# A Nanobody Against a Mycobacteriales Toxin

The starting design is a nanobody that sits against a largely helical face of a toxin from Mycobacteriales. All structures and binding effects described here are computed predictions rather than laboratory measurements.

Target, possibly one domain of the toxin: MTVSRYTVNITSTARKELAKIVRANAQLGKQLGSAIDALADNPRPHGCKKLQSVEGYRIRVREYRVLYTVSDAAITVQVFRVSKRGAAY

Starting design: EVQVVESGGGLVQPGGSLRLSCAASGFSSSSFFARMGWYRQAPGNQHERVAIIRSDGSTYYPDSVKGRFTISRDNAKNTGYLQMNSLKSEDTAVYYCATKYWDSNFREYDYWGQGTQVTVSS

In silico complex, binder last:
Amino acid sequence: MTVSRYTVNITSTARKELAKIVRANAQLGKQLGSAIDALADNPRPHGCKKLQSVEGYRIRVREYRVLYTVSDAAITVQVFRVSKRGAAY
Amino acid sequence: EVQVVESGGGLVQPGGSLRLSCAASGFSSSSFFARMGWYRQAPGNQHERVAIIRSDGSTYYPDSVKGRFTISRDNAKNTGYLQMNSLKSEDTAVYYCATKYWDSNFREYDYWGQGTQVTVSS
């Protein structure tokens, strides 16, 4: 029984990135996990941006970006990268 | 072993209030809480999500219950609550608690209770 609007999948690459963040900062890992889970309810939340060089979107959580694709036909979100935004601010 | 148990259902008159509880236990120390949700199924095969609370405290409510239902969580007790006010006959349903956890590799696990009956009738 599916009770969420979108199914959220996390690739093995993104899971490894998240695991490293959780081990270093559990609270930040919880914030990232909560933001990812919320994509099931709204895959294009306020503040998301479409990526330029690859298919998908990104949202920001603190100094991190969550990169994901959305298939409205399959009602699926796939998180494929979680990375630090970089030092340029 | 993980267990999720609902309580607090019952019979109430329209306009009344009930408070449901969802107790969760049996999780390993390496798992962490992602979200808890209340779902309901009325006779006639309606399945509806009525409240979500996430690990950061953010919540979600559909319009059918917004302003009347409030989800909360006591992290120390691994227990969540659904305060239901201004109940209407259309709120009559079996209410289920579902709790989602992640392991240390961000694999998610969903655990569901067996449900508690809420009946709103004069």
């Amino acid at each position: 029984m599916t009770v969420s609007r979108y199914t959220v999948n996390i690739t093995s690459t993104a899971r490894k990135e998240l695991a490293k963040i959780v081990r270093a900062n559990a609270q930040l890992g919880k914030q990232l996990g909560s933001a990812i889970d919320a994509l099931a309810d709204n895959p294009r939340p306020h503040g998301c941006k479409k990526l330029q060089s690859v298919e998908g979107y990104r949202i920001r959580v603190r100094e991190y970006r969550v990169l994901y694709t959305v298939s409205d036909a399959a009602i699926t979100v796939q998180v494929f990268r979680v990375s630090k935004r970089g030092a340029a601010y | 072993e993980v267990q999720v148990v609902e309580s607090g259902g019952g019979l109430v008159q329209p306009g009344g209030s009930l408070r449901l509880s969802c107790a969760a236990s049996g999780f390993s120390s390496s798992s962490f809480f992602a979200r808890m949700g209340w779902y309901r199924q009325a006779p006639g095969n309606q399945h509806e999500r009525v409240a979500i609370i996430r690990s950061d405290g953010s919540t979600y409510y559909p319009d059918s219950v917004k302003g009347r239902f409030t989800i909360s969580r006591d992290n120390a007790k691994n227990t969540g609550y659904l305060q239901m006010n201004s109940l209407k006959s259309e709120d009559t349903a079996v209410y289920y608690c579902a709790t989602k956890y992640w392991d240390s590799n961000f694999r998610e696990y969903d655990y569901w209770g067996q449900g508690t009956q809420v009946t709103v009738s004069s």

Numbering is sequential along each chain, and residues belong to the binder unless assigned to the target.

Arg35 (CDR1), Arg54 (CDR2) and Lys100 (CDR3) form salt bridges with target Asp37, while Arg54 and framework Arg49 pair with target Asp41. Ser55 and Asp56 add hydrogen bonds. In CDR3, Phe106 rests on target Leu18, Val22 and Gly33, and Arg107 lies against target Arg15 despite their like charges.

## W102F

W102F shrinks the CDR3 ring that rests on target Gly33. The swap leaves predicted affinity about the same. Phe102 keeps the contact, suggesting that one ring suffices here. The starting design remains the current lead.

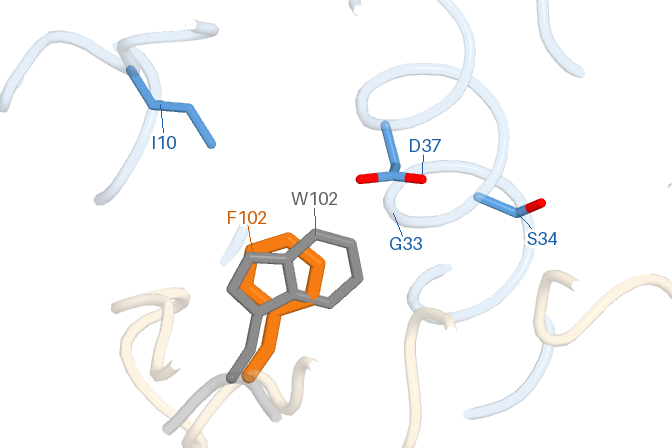
W102F beside target Gly33 and Asp37, with the old side chain gray, the new one orange and target residues blue. Only one of the repeated predictions is pictured each time, with dashes for its possible hydrogen bonds; some don't hold up in repeat predictions, and the text doesn't count them.

## W102F/E108I/D110E

This mutant combines W102F with swaps at Glu108, which grazes target Val8, and Asp110, which has no lasting contact. It is likely a large improvement, and all three swaps carry forward as the current lead.

Ile108 packs against target Val8 and Ile10, and Phe102 adds target Asp37. Arg35 gains a bridge to target Asp41, while Arg54 loses its bridge to target Asp37. Covering a hydrophobic strand with isoleucine plausibly helps, although that swap is not isolated.

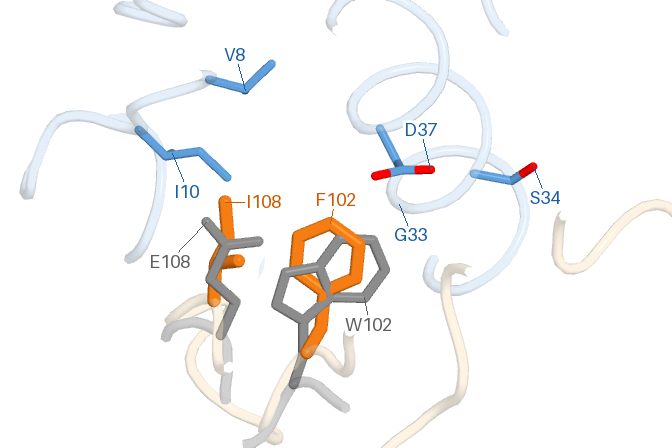
W102F and E108I with target Val8, Ile10, Gly33 and Asp37.

## K100Y

Consider K100Y, which replaces a lysine paired with target Asp37. Relative to the current lead, predicted affinity is sharply lowered. No reliable pose emerges, probably because bulky, neutral tyrosine cannot replace the salt bridge.

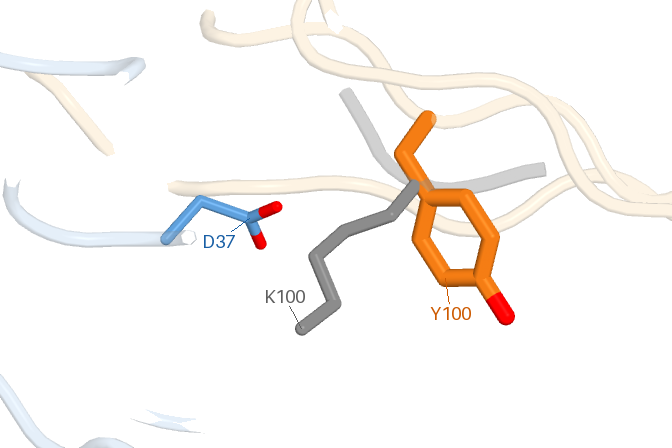
K100Y beside target Asp37.

## A34I/S104G/E110D

Ala34 touches target Asp37, Ser104 brushes target Ala19 and Val22, and Glu110 has no regular partner. Together, A34I/S104G/E110D greatly decreases predicted affinity and leaves the placement uncertain. Isoleucine's branch near the backbone may crowd CDR1, or glycine may loosen CDR3.

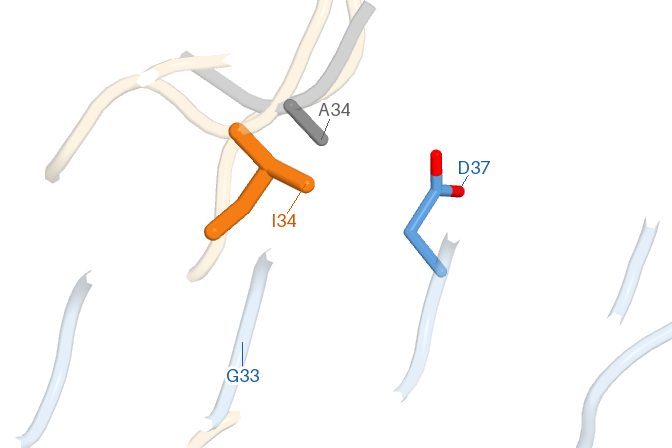
A34I with target Gly33 and Asp37.

## F106P

F106P replaces a ring that now spans target Arg15, Leu18, Val22, Gly29 and Gly33. It is likely a major setback. The mutant has no dependable pose, perhaps because proline covers much less surface and constrains the loop.

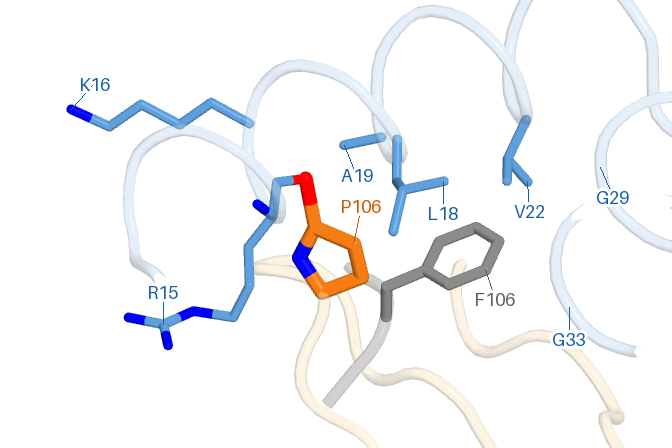
F106P among target Arg15, Leu18, Val22 and Gly33.

## R54K/N105I/I108L

Consider R54K/N105I/I108L. Arg54 bridges to target Asp41, Asn105 skims target Arg15 and Ala19, and Ile108 covers target Val8 and Ile10. Modelled affinity falls far below that of the current lead.

Lys54 keeps the bridge and Ile105 makes a backbone hydrogen bond to target Arg15, but Leu108 leaves the strand and only grazes target Asp37. That lost packing is a plausible cause, though the three swaps cannot be separated.

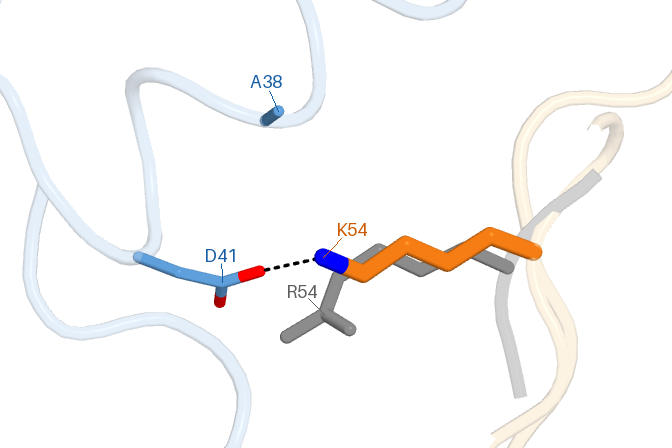
R54K with target Ala38 and Asp41.

## D56N/Y60N/F106N

Asparagine replaces Asp56, which lightly touches target Ser34, Tyr60, which has no consistent contact, and Phe106, on the patch around target Leu18. These swaps greatly decrease expected affinity, and no clear binding mode remains. A small amide probably suits that nonpolar patch poorly, though the CDR2 swaps may contribute.

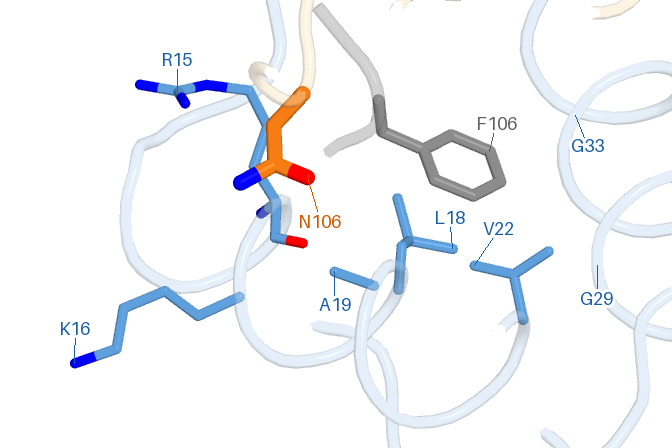
F106N, laid onto the current lead's pose, with target Arg15, Leu18 and Val22.

## F106H

F106H puts a different aromatic ring in the position facing target Leu18 and Val22. It is likely a large step backward. The binder cannot be placed with confidence, suggesting that smaller, more polar histidine lacks the hydrophobic surface this site needs.

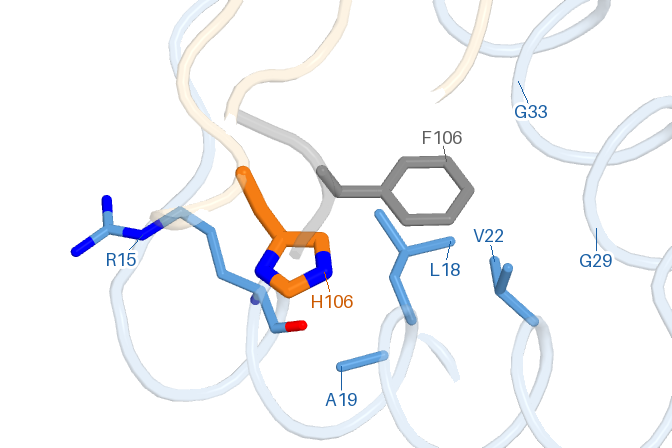
F106H with target Arg15, Leu18 and Val22.

## R35Y

Consider R35Y, at the arginine that bridges target Asp37 and Asp41. Against the current lead, computed affinity is much lower. The pose is unresolved, presumably because tyrosine offers no positive charge to the two carboxylates, which sit one helical turn apart.

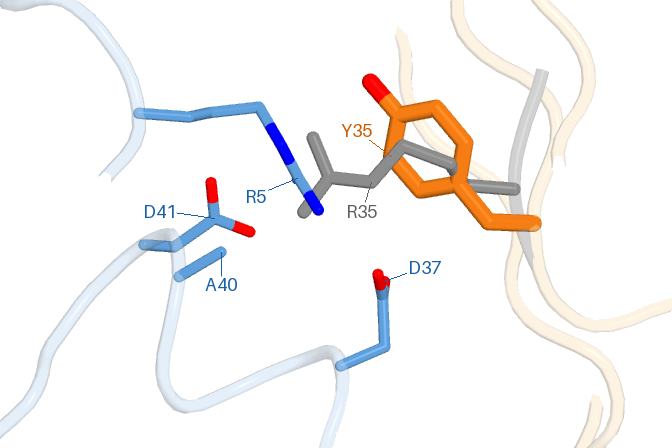
R35Y with target Asp37, Ala40 and Asp41.

## A34V/F102L/E110D

Ala34 and Phe102 both touch target Asp37, Phe102 also meets target Gly33, and Glu110 has no stable contact. A34V/F102L/E110D strongly decreases predicted affinity, with no trustworthy pose. Valine branches near the backbone as isoleucine does, but losing the ring at 102 could matter as much.

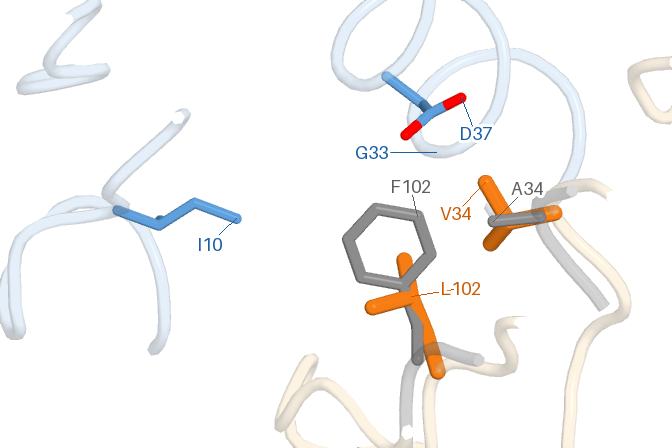
F102L and A34V with target Ile10, Gly33 and Asp37.

## F32N

F32N exchanges the CDR1 ring lying against target Lys30 for an amide. It is likely a severe setback.

Asn32 holds no lasting contact. Although Arg54 regains its bridge to target Asp37, Phe106 and Arg107 lose their packing against target Arg15, and Ile108 loses target Ile10. Phe32 may therefore help seat the whole binder, including CDR3.

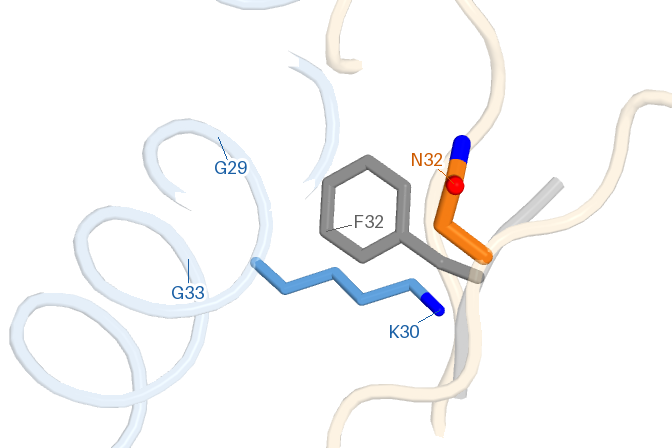
F32N with target Gly29, Lys30 and Gly33.

## F102L/S104A/E110D

Consider F102L/S104A/E110D, which alters the ring over target Gly33 and Asp37, the serine near target Ala19 and Val22, and the unengaged Glu110. Predicted affinity is steeply lowered, and the pose is in doubt. Both mutants carrying Leu102 fare badly, which may reflect a need for a flat ring, but they also share E110D.

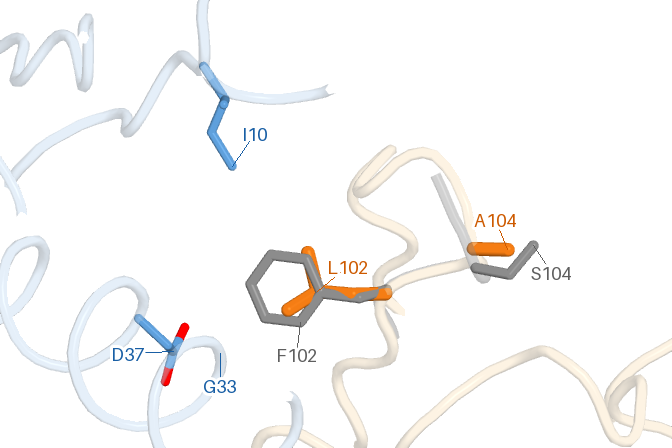
F102L and S104A with target Ile10, Gly33 and Asp37.

## F32I/D56A/F106Y

Phe32 leans on target Lys30, Asp56 brushes target Ser34, and Phe106 covers target Leu18 and Val22. F32I/D56A/F106Y greatly decreases modelled affinity and yields no convincing pose. Tyrosine's hydroxyl may be hard to bury, although losing the ring at 32 could also explain the result.

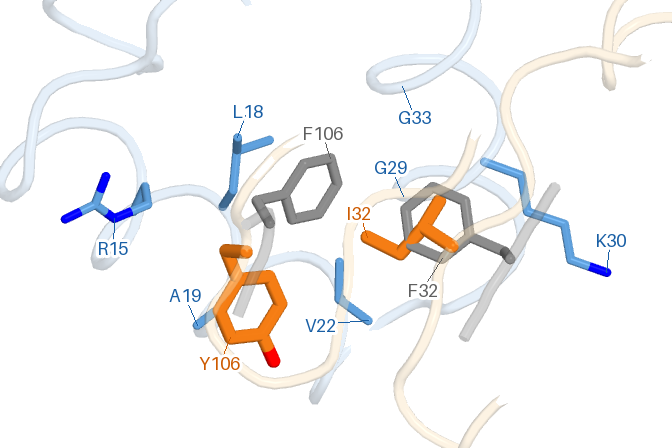
F106Y and F32I with target Leu18, Val22 and Lys30.

## R35G/F102W/R107T

This mutant removes the arginine bridging target Asp37 and Asp41, restores tryptophan over target Gly33, and replaces the arginine beside target Arg15. It is likely a heavy setback, and its placement is unreliable. Since the two rings at 102 performed alike earlier, the loss of Arg35 may outweigh any relief of charge repulsion at 107.

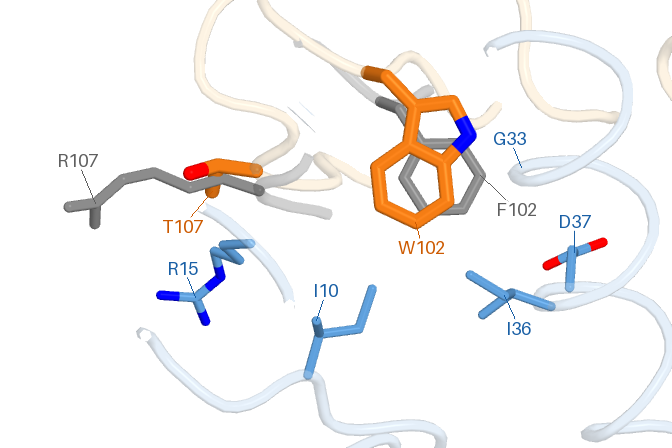
F102W and R107T with target Arg15, Gly33 and Asp37.

## A34L

Consider A34L, which enlarges the methyl group touching target Asp37. Relative to the current lead, predicted affinity is greatly raised, and this mutant takes its place.

Leu34 settles on target Gly33, which Phe102 relinquishes. Arg54 now packs against target Ser34 and Asp37 and recovers its bridge to the latter. Glycine leaves a helix surface exposed, and leucine, branching farther out than isoleucine or valine, may reach it without crowding its own backbone.

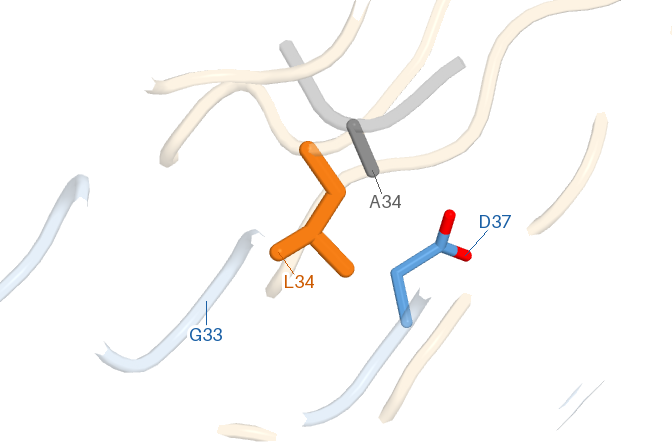
A34L with target Gly33 and Asp37.

## D56S/F102Q/F106W

In the current lead, Asp56 touches target Gln31 and hydrogen-bonds to target Ser34, Phe102 meets target Ile10, and Phe106 covers target Arg15, Leu18, Ala19 and Val22. D56S/F102Q/F106W sharply decreases predicted affinity, leaving no well-defined pose. Tryptophan may be too large, glutamine too polar, or serine too short.

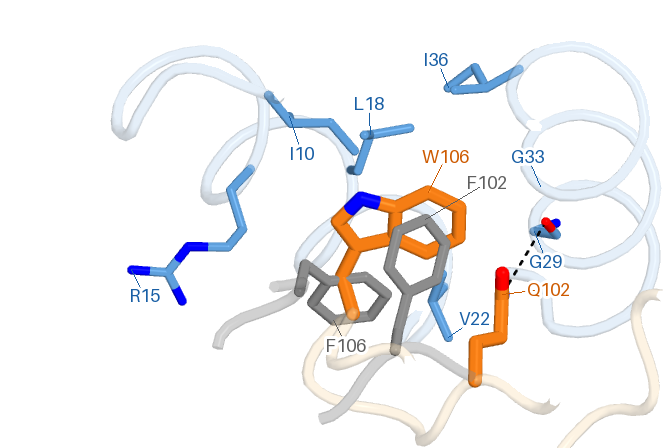
F106W and F102Q with target Ile10, Arg15, Leu18 and Val22.

## The resulting design

The overall best is A34L/W102F/E108I/D110E, predicted to bind far better than the start and modelled with a confident interface.

Final sequence: EVQVVESGGGLVQPGGSLRLSCAASGFSSSSFFLRMGWYRQAPGNQHERVAIIRSDGSTYYPDSVKGRFTISRDNAKNTGYLQMNSLKSEDTAVYYCATKYFDSNFRIYEYWGQGTQVTVSS

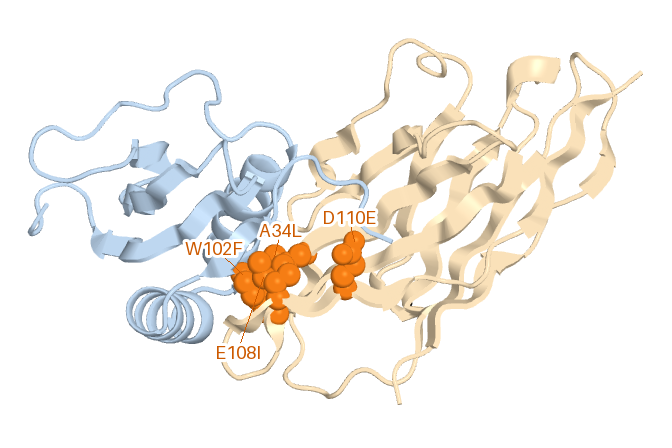
The whole complex, with the target pale blue, the binder pale orange and the side chains changed by A34L/W102F/E108I/D110E as orange spheres.

## What this target wants

The predictions favor positive charge around target Asp37 and Asp41, supplied by Arg35, Arg49, Arg54 and Lys100. Beside this cluster, small polar residues at 55, 56 and 58 hydrogen-bond to the same helix.

They also favor closely fitted hydrophobic side chains: Phe106 on target Leu18 and Val22, Phe32 against target Lys30, Leu34 over target Gly33, and Ile108 with an aromatic residue at 102 by target Ile10. Single swaps support the choices at 32, 34, 35, 100 and 106. The case for Ile108 and for needing a ring at 102 rests on combined swaps, and contacts explain no role for Glu110.

The predictions argue against trading the charge at 35 or 100 for a ring, and against replacing phenylalanine at 32 or 106. Less certainly, they disfavor isoleucine or valine at 34 and leucine at 108, which suggests that side-chain shape matters here as well as hydrophobicity.